Binder design against a Rieske domain-containing protein from Myroides

Target sequence: MKKIFLILFTIVLTISCSKSNNDNNYPNIPVVNINFDLNLNLPSANDLRVPNGTYIDYNHGYNGIAIVNNVRYYSAWELTCPDHNAATPCSKLVQKKKNDIYVYCQCKDKHNGQEAQFSLITGQSMTPGLKYVQLKPYPVYESNGALRIRY

Starting binder sequence: VSESEEEKKSFKPNLDIINFLLERDFNEYRSGEISQEELKRRIRFMVTNMGPLFLKDFGLADEIFELIDSEESLEEVFKLLKEAVRRSQ

Structure prediction before any mutation:
Amino acid sequence: MKKIFLILFTIVLTISCSKSNNDNNYPNIPVVNINFDLNLNLPSANDLRVPNGTYIDYNHGYNGIAIVNNVRYYSAWELTCPDHNAATPCSKLVQKKKNDIYVYCQCKDKHNGQEAQFSLITGQSMTPGLKYVQLKPYPVYESNGALRIRY
Amino acid sequence: VSESEEEKKSFKPNLDIINFLLERDFNEYRSGEISQEELKRRIRFMVTNMGPLFLKDFGLADEIFELIDSEESLEEVFKLLKEAVRRSQ
Repeated sequence: MKKIFLILFTIVLTISCSKSNNDNNYPNIPVVNINFDLNLNLPSANDLRVPNGTYIDYNHGYNGIAIVNNVRYYSAWELTCPDHNAATPCSKLVQKKKNDIYVYCQCKDKHNGQEAQFSLITGQSMTPGLKYVQLKPYPVYESNGALRIRY
Repeated sequence: VSESEEEKKSFKPNLDIINFLLERDFNEYRSGEISQEELKRRIRFMVTNMGPLFLKDFGLADEIFELIDSEESLEEVFKLLKEAVRRSQ
């Protein structure tokens, strides 16, 4: 009955049905299948119980998945820099500290000498002048104390 | 459903980032740094991924999408988004 779930469900379907735009929105990130469940009762997931807390998974997605408690919902982001070819290891986005709401591209020879910084709250670059300014989102479904990510 | 004062305080950092991004994206569009199509794409992304923080219902989200699709001035979209953020503070 929550309008947030209805909006997210509708938006997810819209993204999937907009194949020409969605396929081109992340041309630098290879598509991978995702079948990931996270039990929120695990001690490693405790930070997801508080606003802006994060959980980092390195075993799913292309380079990993960051999950954030966005207060009323959970967001999940691909941990690959969207702004250049993803085939190099430095394309993996990392936090600088536990529960950092930002992630950073490690490629020093990209971004015109700037450090590319992306917000996990909004999925958008805080760094000016990037060509691709948005993290790749993954839909998150919450049920029975678990988060489910299917892509 | 009304929000507690404690819940509103936990929203403020998130709303500040949204407000910064709205201002940046529209300023880049107005200055010619990004195209109208790129601005539309960023607005759709923001509504899709952050709408639950500051849009009270999906009717406003649908109105924004219709305005973006209608070839209308995006300044009306900016006003609607700014007002929604303001009302959420």

All structures and effects described here are computed predictions, not measurements.

1. R42T changes Arg42, on the binder's second helix, which rests against target Val133. The variant is predicted to bind far more weakly than the starting design, which remains the template. It cannot be placed reliably on the target, but threonine may be too short to supply the contact that arginine's long chain makes.

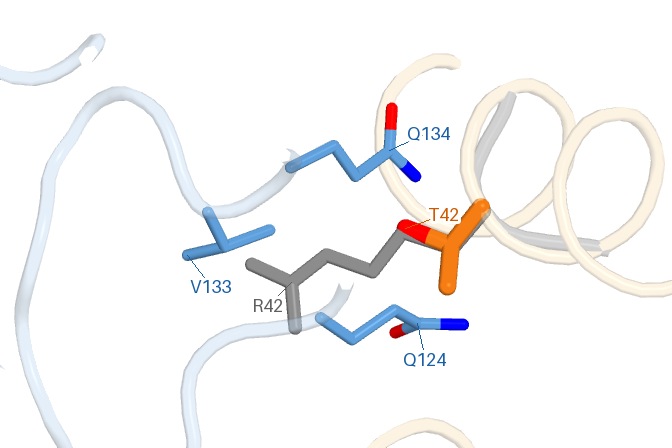
R42T laid onto the template's pose, with the old side chain gray, the new one orange, and target Gln124, Val133 and Gln134 blue. Here and below, any dashes link polar atoms that lie close in one sampled model; the text follows the consensus of the predictions, so the two can differ.

2. R42V puts valine at the same position beside target Val133. Predicted binding is again far weaker, with no dependable placement. A nonpolar side chain alone seems insufficient: valine, like threonine, is short and branched near the backbone, which could cost both reach and helix stability.

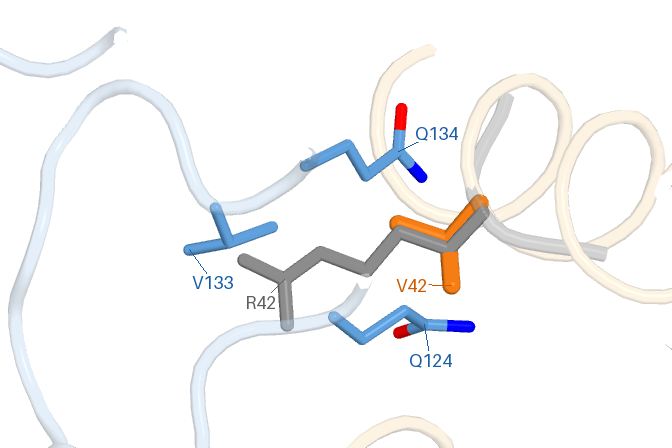
R42V laid onto the template's pose, near target Gln124, Val133 and Gln134.

3. F45Q replaces Phe45, whose ring extends from the second helix onto target Trp77, Gly123, Gln124 and Gln134. This design is predicted to bind far more weakly, and its docking is uncertain. A flexible, polar amide probably cannot cover this patch as the ring does.

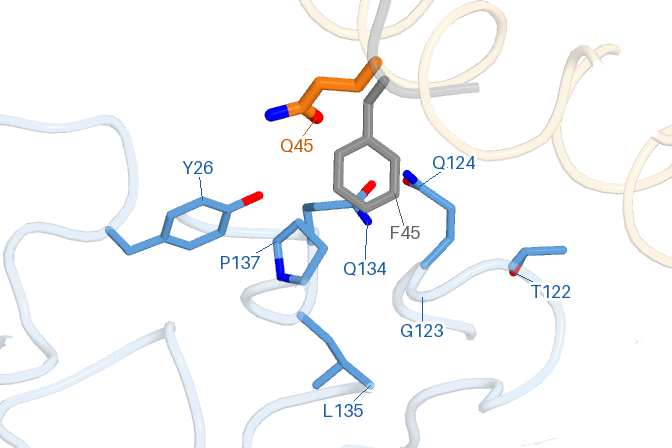
F45Q, with target residues including Gly123, Gln124 and Gln134.

4. F45L exchanges the same ring, next to target Trp77, for leucine. A large loss in predicted binding follows, and no trustworthy arrangement emerges. Since leucine is also hydrophobic, the ring's size and flat shape likely matter.

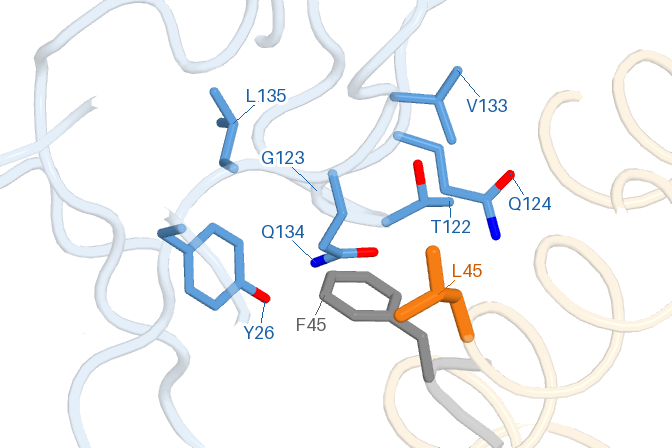
F45L, with target residues including Gly123, Gln124 and Gln134.

5. E3S+F45L pairs that leucine with a change to Glu3, a binder loop residue salt-bridged to target Arg72. The pair is predicted to bind far more weakly, with no reliable position on the target. F45L alone does as much, so little can be learned about Ser3.

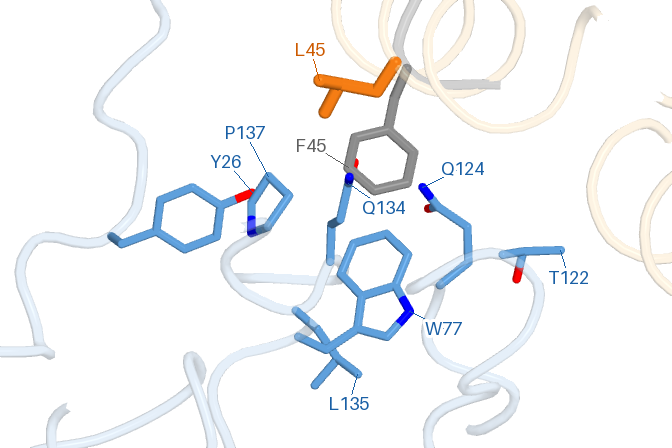
F45L in the double variant, near target Trp77, Gln124 and Gln134.

6. R41A+F45H alters both Phe45 and its second-helix neighbor Arg41, which hydrogen-bonds to target Gln134. Binding is expected to be far weaker, and the geometry of the complex is unresolved. Histidine's smaller, more polar ring may be a poor match, although the missing arginine could also contribute.

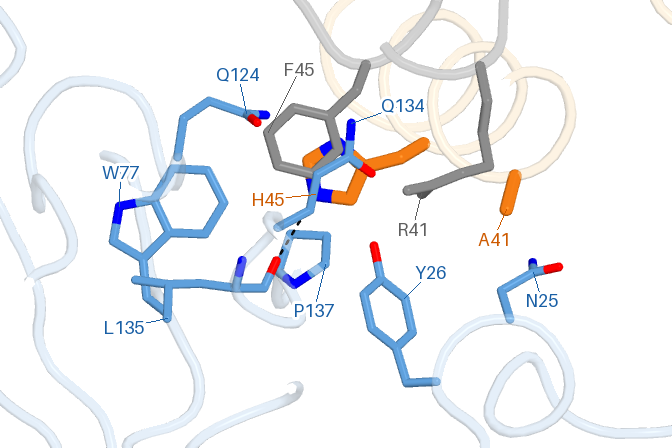
R41A+F45H, with target residues including Trp77, Gln124 and Gln134.

7. S10G removes the side chain of Ser10, which grazes target Val71 from the first helix. The variant is predicted to bind more tightly and becomes the template. Gly10 has no consistent partner, and binder Glu7 loses its salt bridge to target Arg72, so the contacts do not explain the gain.

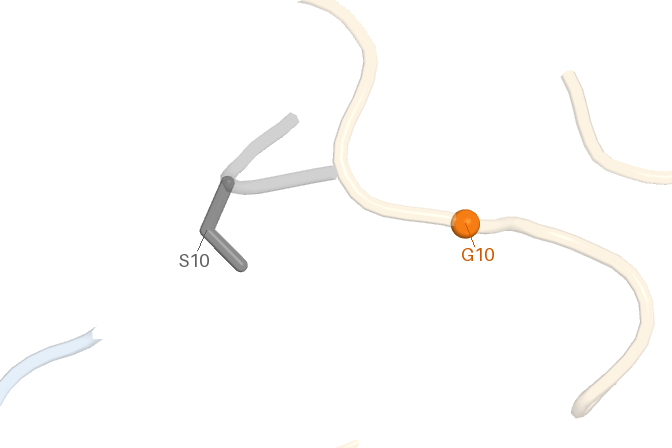
S10G, with the old binder laid onto the new pose and no target residue close enough to draw.

8. D25N+G51R changes first-helix Asp25, which brushes target Gln124, and second-helix Gly51, which has no lasting target contact. Tighter binding is predicted, and both substitutions join the template. Asn25 stays peripheral, while Arg51 lies against target Tyr73. The binder also shifts: its Glu3 pairs with target Arg72 and its Arg24 bonds to the backbone of target Met126, though its Leu21 and Leu53 lose some packing. The new contacts or a steadier helix without glycine could be responsible, but neither substitution is tested alone.

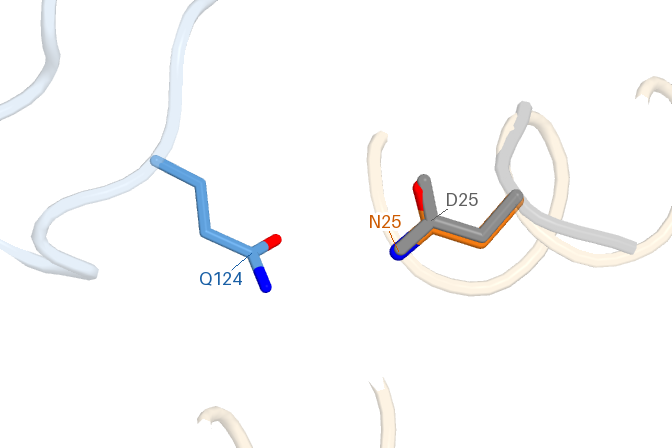
D25N beside target Gln124.

9. N14D+F20Y changes two first-helix residues. Asn14 hydrogen-bonds to target Asn52 and Asn70 and sits against Ile121, while binder Phe20 leans on target Met126. The design is predicted to bind more weakly and is set aside. Tyr20 keeps the methionine contact, but Asp14 loses the hydrogen bonds, and binder Glu3 and Phe11 part from target Arg72. A charge that cannot donate hydrogen bonds may suit position 14 poorly, though Tyr20 could share responsibility.

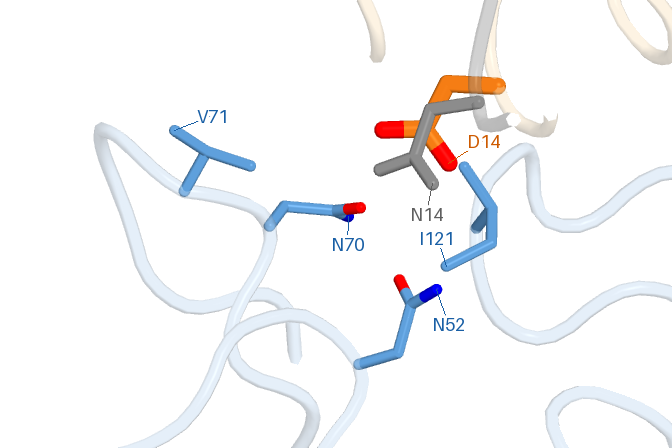
N14D, with target Asn52, Asn70, Val71 and Ile121.

10. P13K replaces Pro13, a first-helix residue with no stable hold on the target. Predicted binding tightens, making this the template. Lys13 lightly contacts target Asn52 and Ile101, and binder Glu6 reaches target Pro51, while binder Asn14 gives up a hydrogen bond to target Asn70. With so little direct contact from lysine, relieving the helix of a proline is a plausible cause.

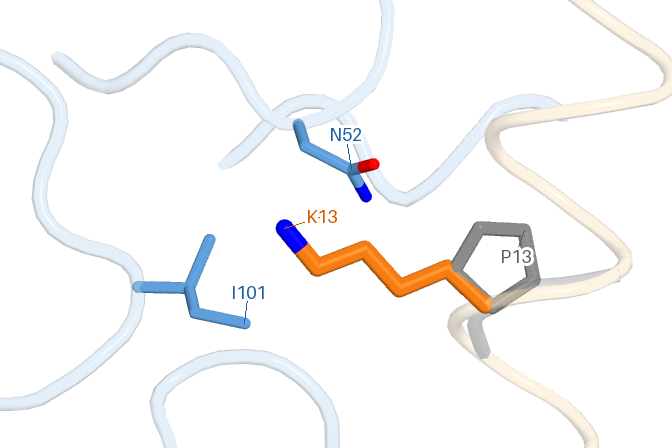
P13K near target Asn52 and Ile101, with the old binder laid onto the new pose.

11. R41V+M50Q changes Arg41, now only skimming target Gln134, and second-helix Met50, which rests on target Thr122. Predicted binding is about the same, so the template stays. Val41 remains marginal, and Gln50 keeps the threonine contact while hydrogen-bonding to target Tyr73 and the Ile121 backbone. Those bonds may merely repay the cost of taking an amide out of water, or the substitutions may offset each other.

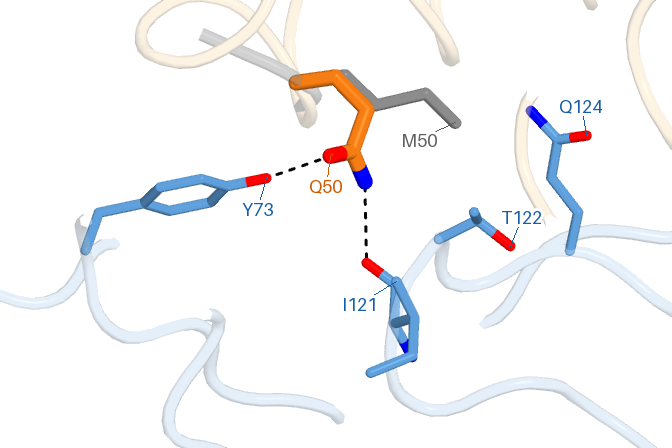
M50Q, with target Tyr73, Ile121, Thr122 and Gln124.

12. N14I+I17E replaces Asn14, which bonds to target Asn52 and the Asn70 backbone and touches Ile121. It also replaces first-helix Ile17, which sits loosely among target Ile101, Tyr102, Ser119, Ile121 and Thr122. The pair is predicted to bind more tightly and is carried forward. Ile14 nestles against target Asn70, Val71 and Ile121. Glu17 hydrogen-bonds to target Ser119 and Thr122, including the latter's backbone, and lies along Ile121 and Met126. Binder Lys13 also settles onto target Ile101 and Ile121. Nonpolar packing at 14 and a carboxylate facing hydroxyls at 17 probably match the surface better, but their shares cannot be separated.

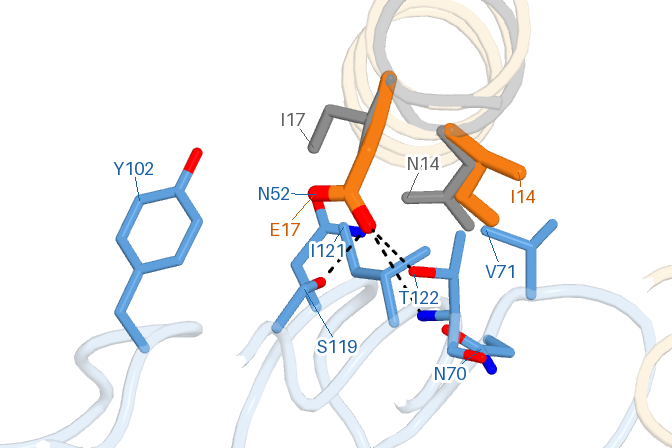
N14I+I17E, with target residues including Asn70, Val71, Ser119, Ile121 and Thr122.

13. F11E+F45Y changes first-helix Phe11, which lies against target Arg72, and adds a hydroxyl to Phe45 beside target Trp77. Weaker binding is predicted, and neither is kept. Glu11 forms a salt bridge with Arg72, and Tyr45 bonds to the backbone of target Gly123 and Leu135 but leaves Trp77. Binder Lys13, Ile14 and Glu17 also lose some contact. The lost packing may outweigh the new polar bonds, with either substitution a possible cause.

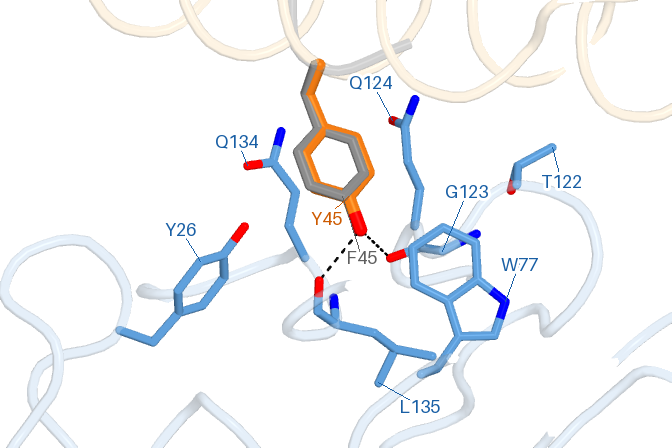
F45Y, with target residues including Trp77, Gly123 and Leu135.

14. L21V shortens first-helix Leu21, which spans target Thr122, Gln124 and Met126. Predicted binding is essentially unchanged, and the template keeps leucine. Val21 no longer reaches Met126, while binder Glu17 trades target Thr122 for Ile101 and Tyr102, a rearrangement that may compensate.

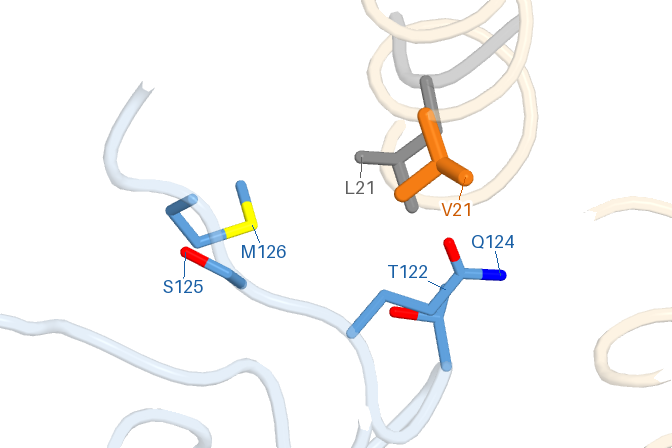
L21V, with target Thr122, Gln124, Ser125 and Met126.

15. E6L replaces Glu6, which meets target Pro51 early in the first helix. The variant is predicted to bind about as tightly as the template and is not adopted. Leu6 only grazes Pro51. Binder Glu7 regains target Val71 and Arg72 as binder Phe11 leaves Arg72, suggesting that contacts at this end are interchangeable.

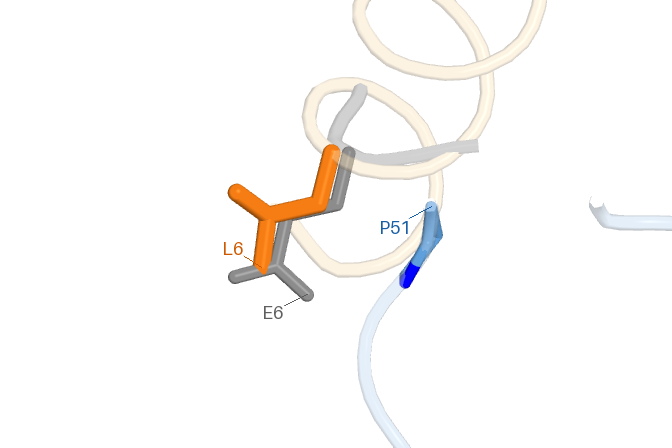
E6L beside target Pro51.

16. P52H replaces second-helix Pro52, which sits against target Tyr73. This variant is predicted to bind more weakly and is dropped. His52 still meets Tyr73, but binder Lys13 and Ile14 lose packing, and Glu17 loses its bond to the target Thr122 backbone. Proline may set a backbone shape that helps both helices seat together.

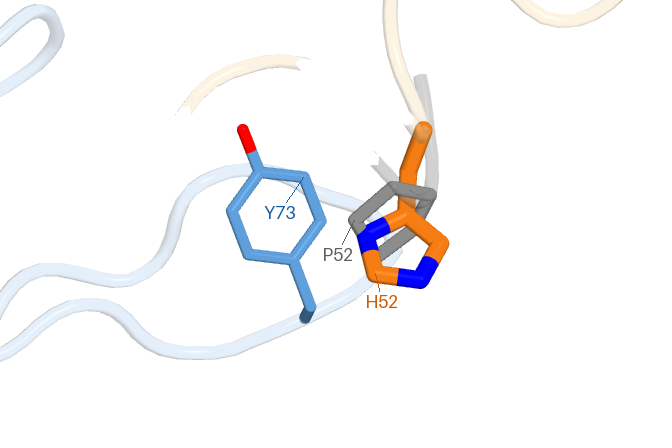
P52H beside target Tyr73.

The best design is that of trial 12, carrying S10G+P13K+N14I+I17E+D25N+G51R. It is predicted to bind far more tightly than the starting design, and its interface is modelled with confidence.

Final sequence: VSESEEEKKGFKKILDEINFLLERNFNEYRSGEISQEELKRRIRFMVTNMRPLFLKDFGLADEIFELIDSEESLEEVFKLLKEAVRRSQ

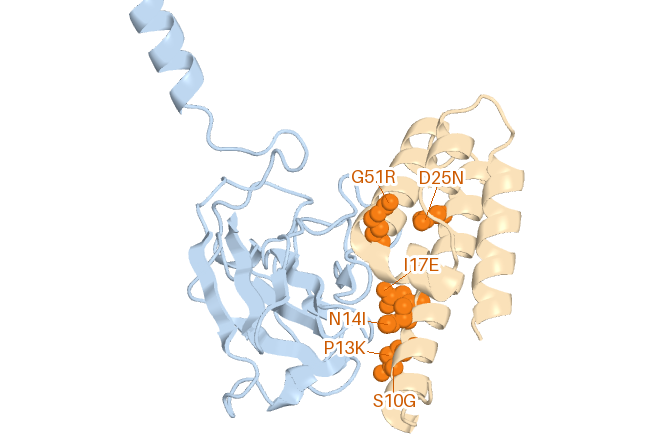
The final complex, with the target pale blue, the binder pale orange, and side chains that differ from the start as orange spheres.

On the binder's second helix, the predictions favor phenylalanine at 45 against target Trp77, a long side chain like Arg42 over target Val133, and proline at 52 beside target Tyr73. They argue against threonine or valine at 42, glutamine or leucine at 45, and histidine at 52. Histidine and tyrosine at 45 also accompany losses, though only in combinations.

On the first helix, they favor glycine at 10, lysine over proline at 13, and nonpolar Ile14 together with Glu17, which accepts hydrogen bonds from target Ser119 and Thr122. Binder Phe20, Leu21 and Arg24 cover the region around target Met126, with valine tolerated at 21. Binder Asn25 and Arg51 are favored as a pair, while position 6 appears permissive. Extra polar bonds do not reliably improve predicted binding, so avoid gaining them at the expense of packing around target Trp77 and Ile121.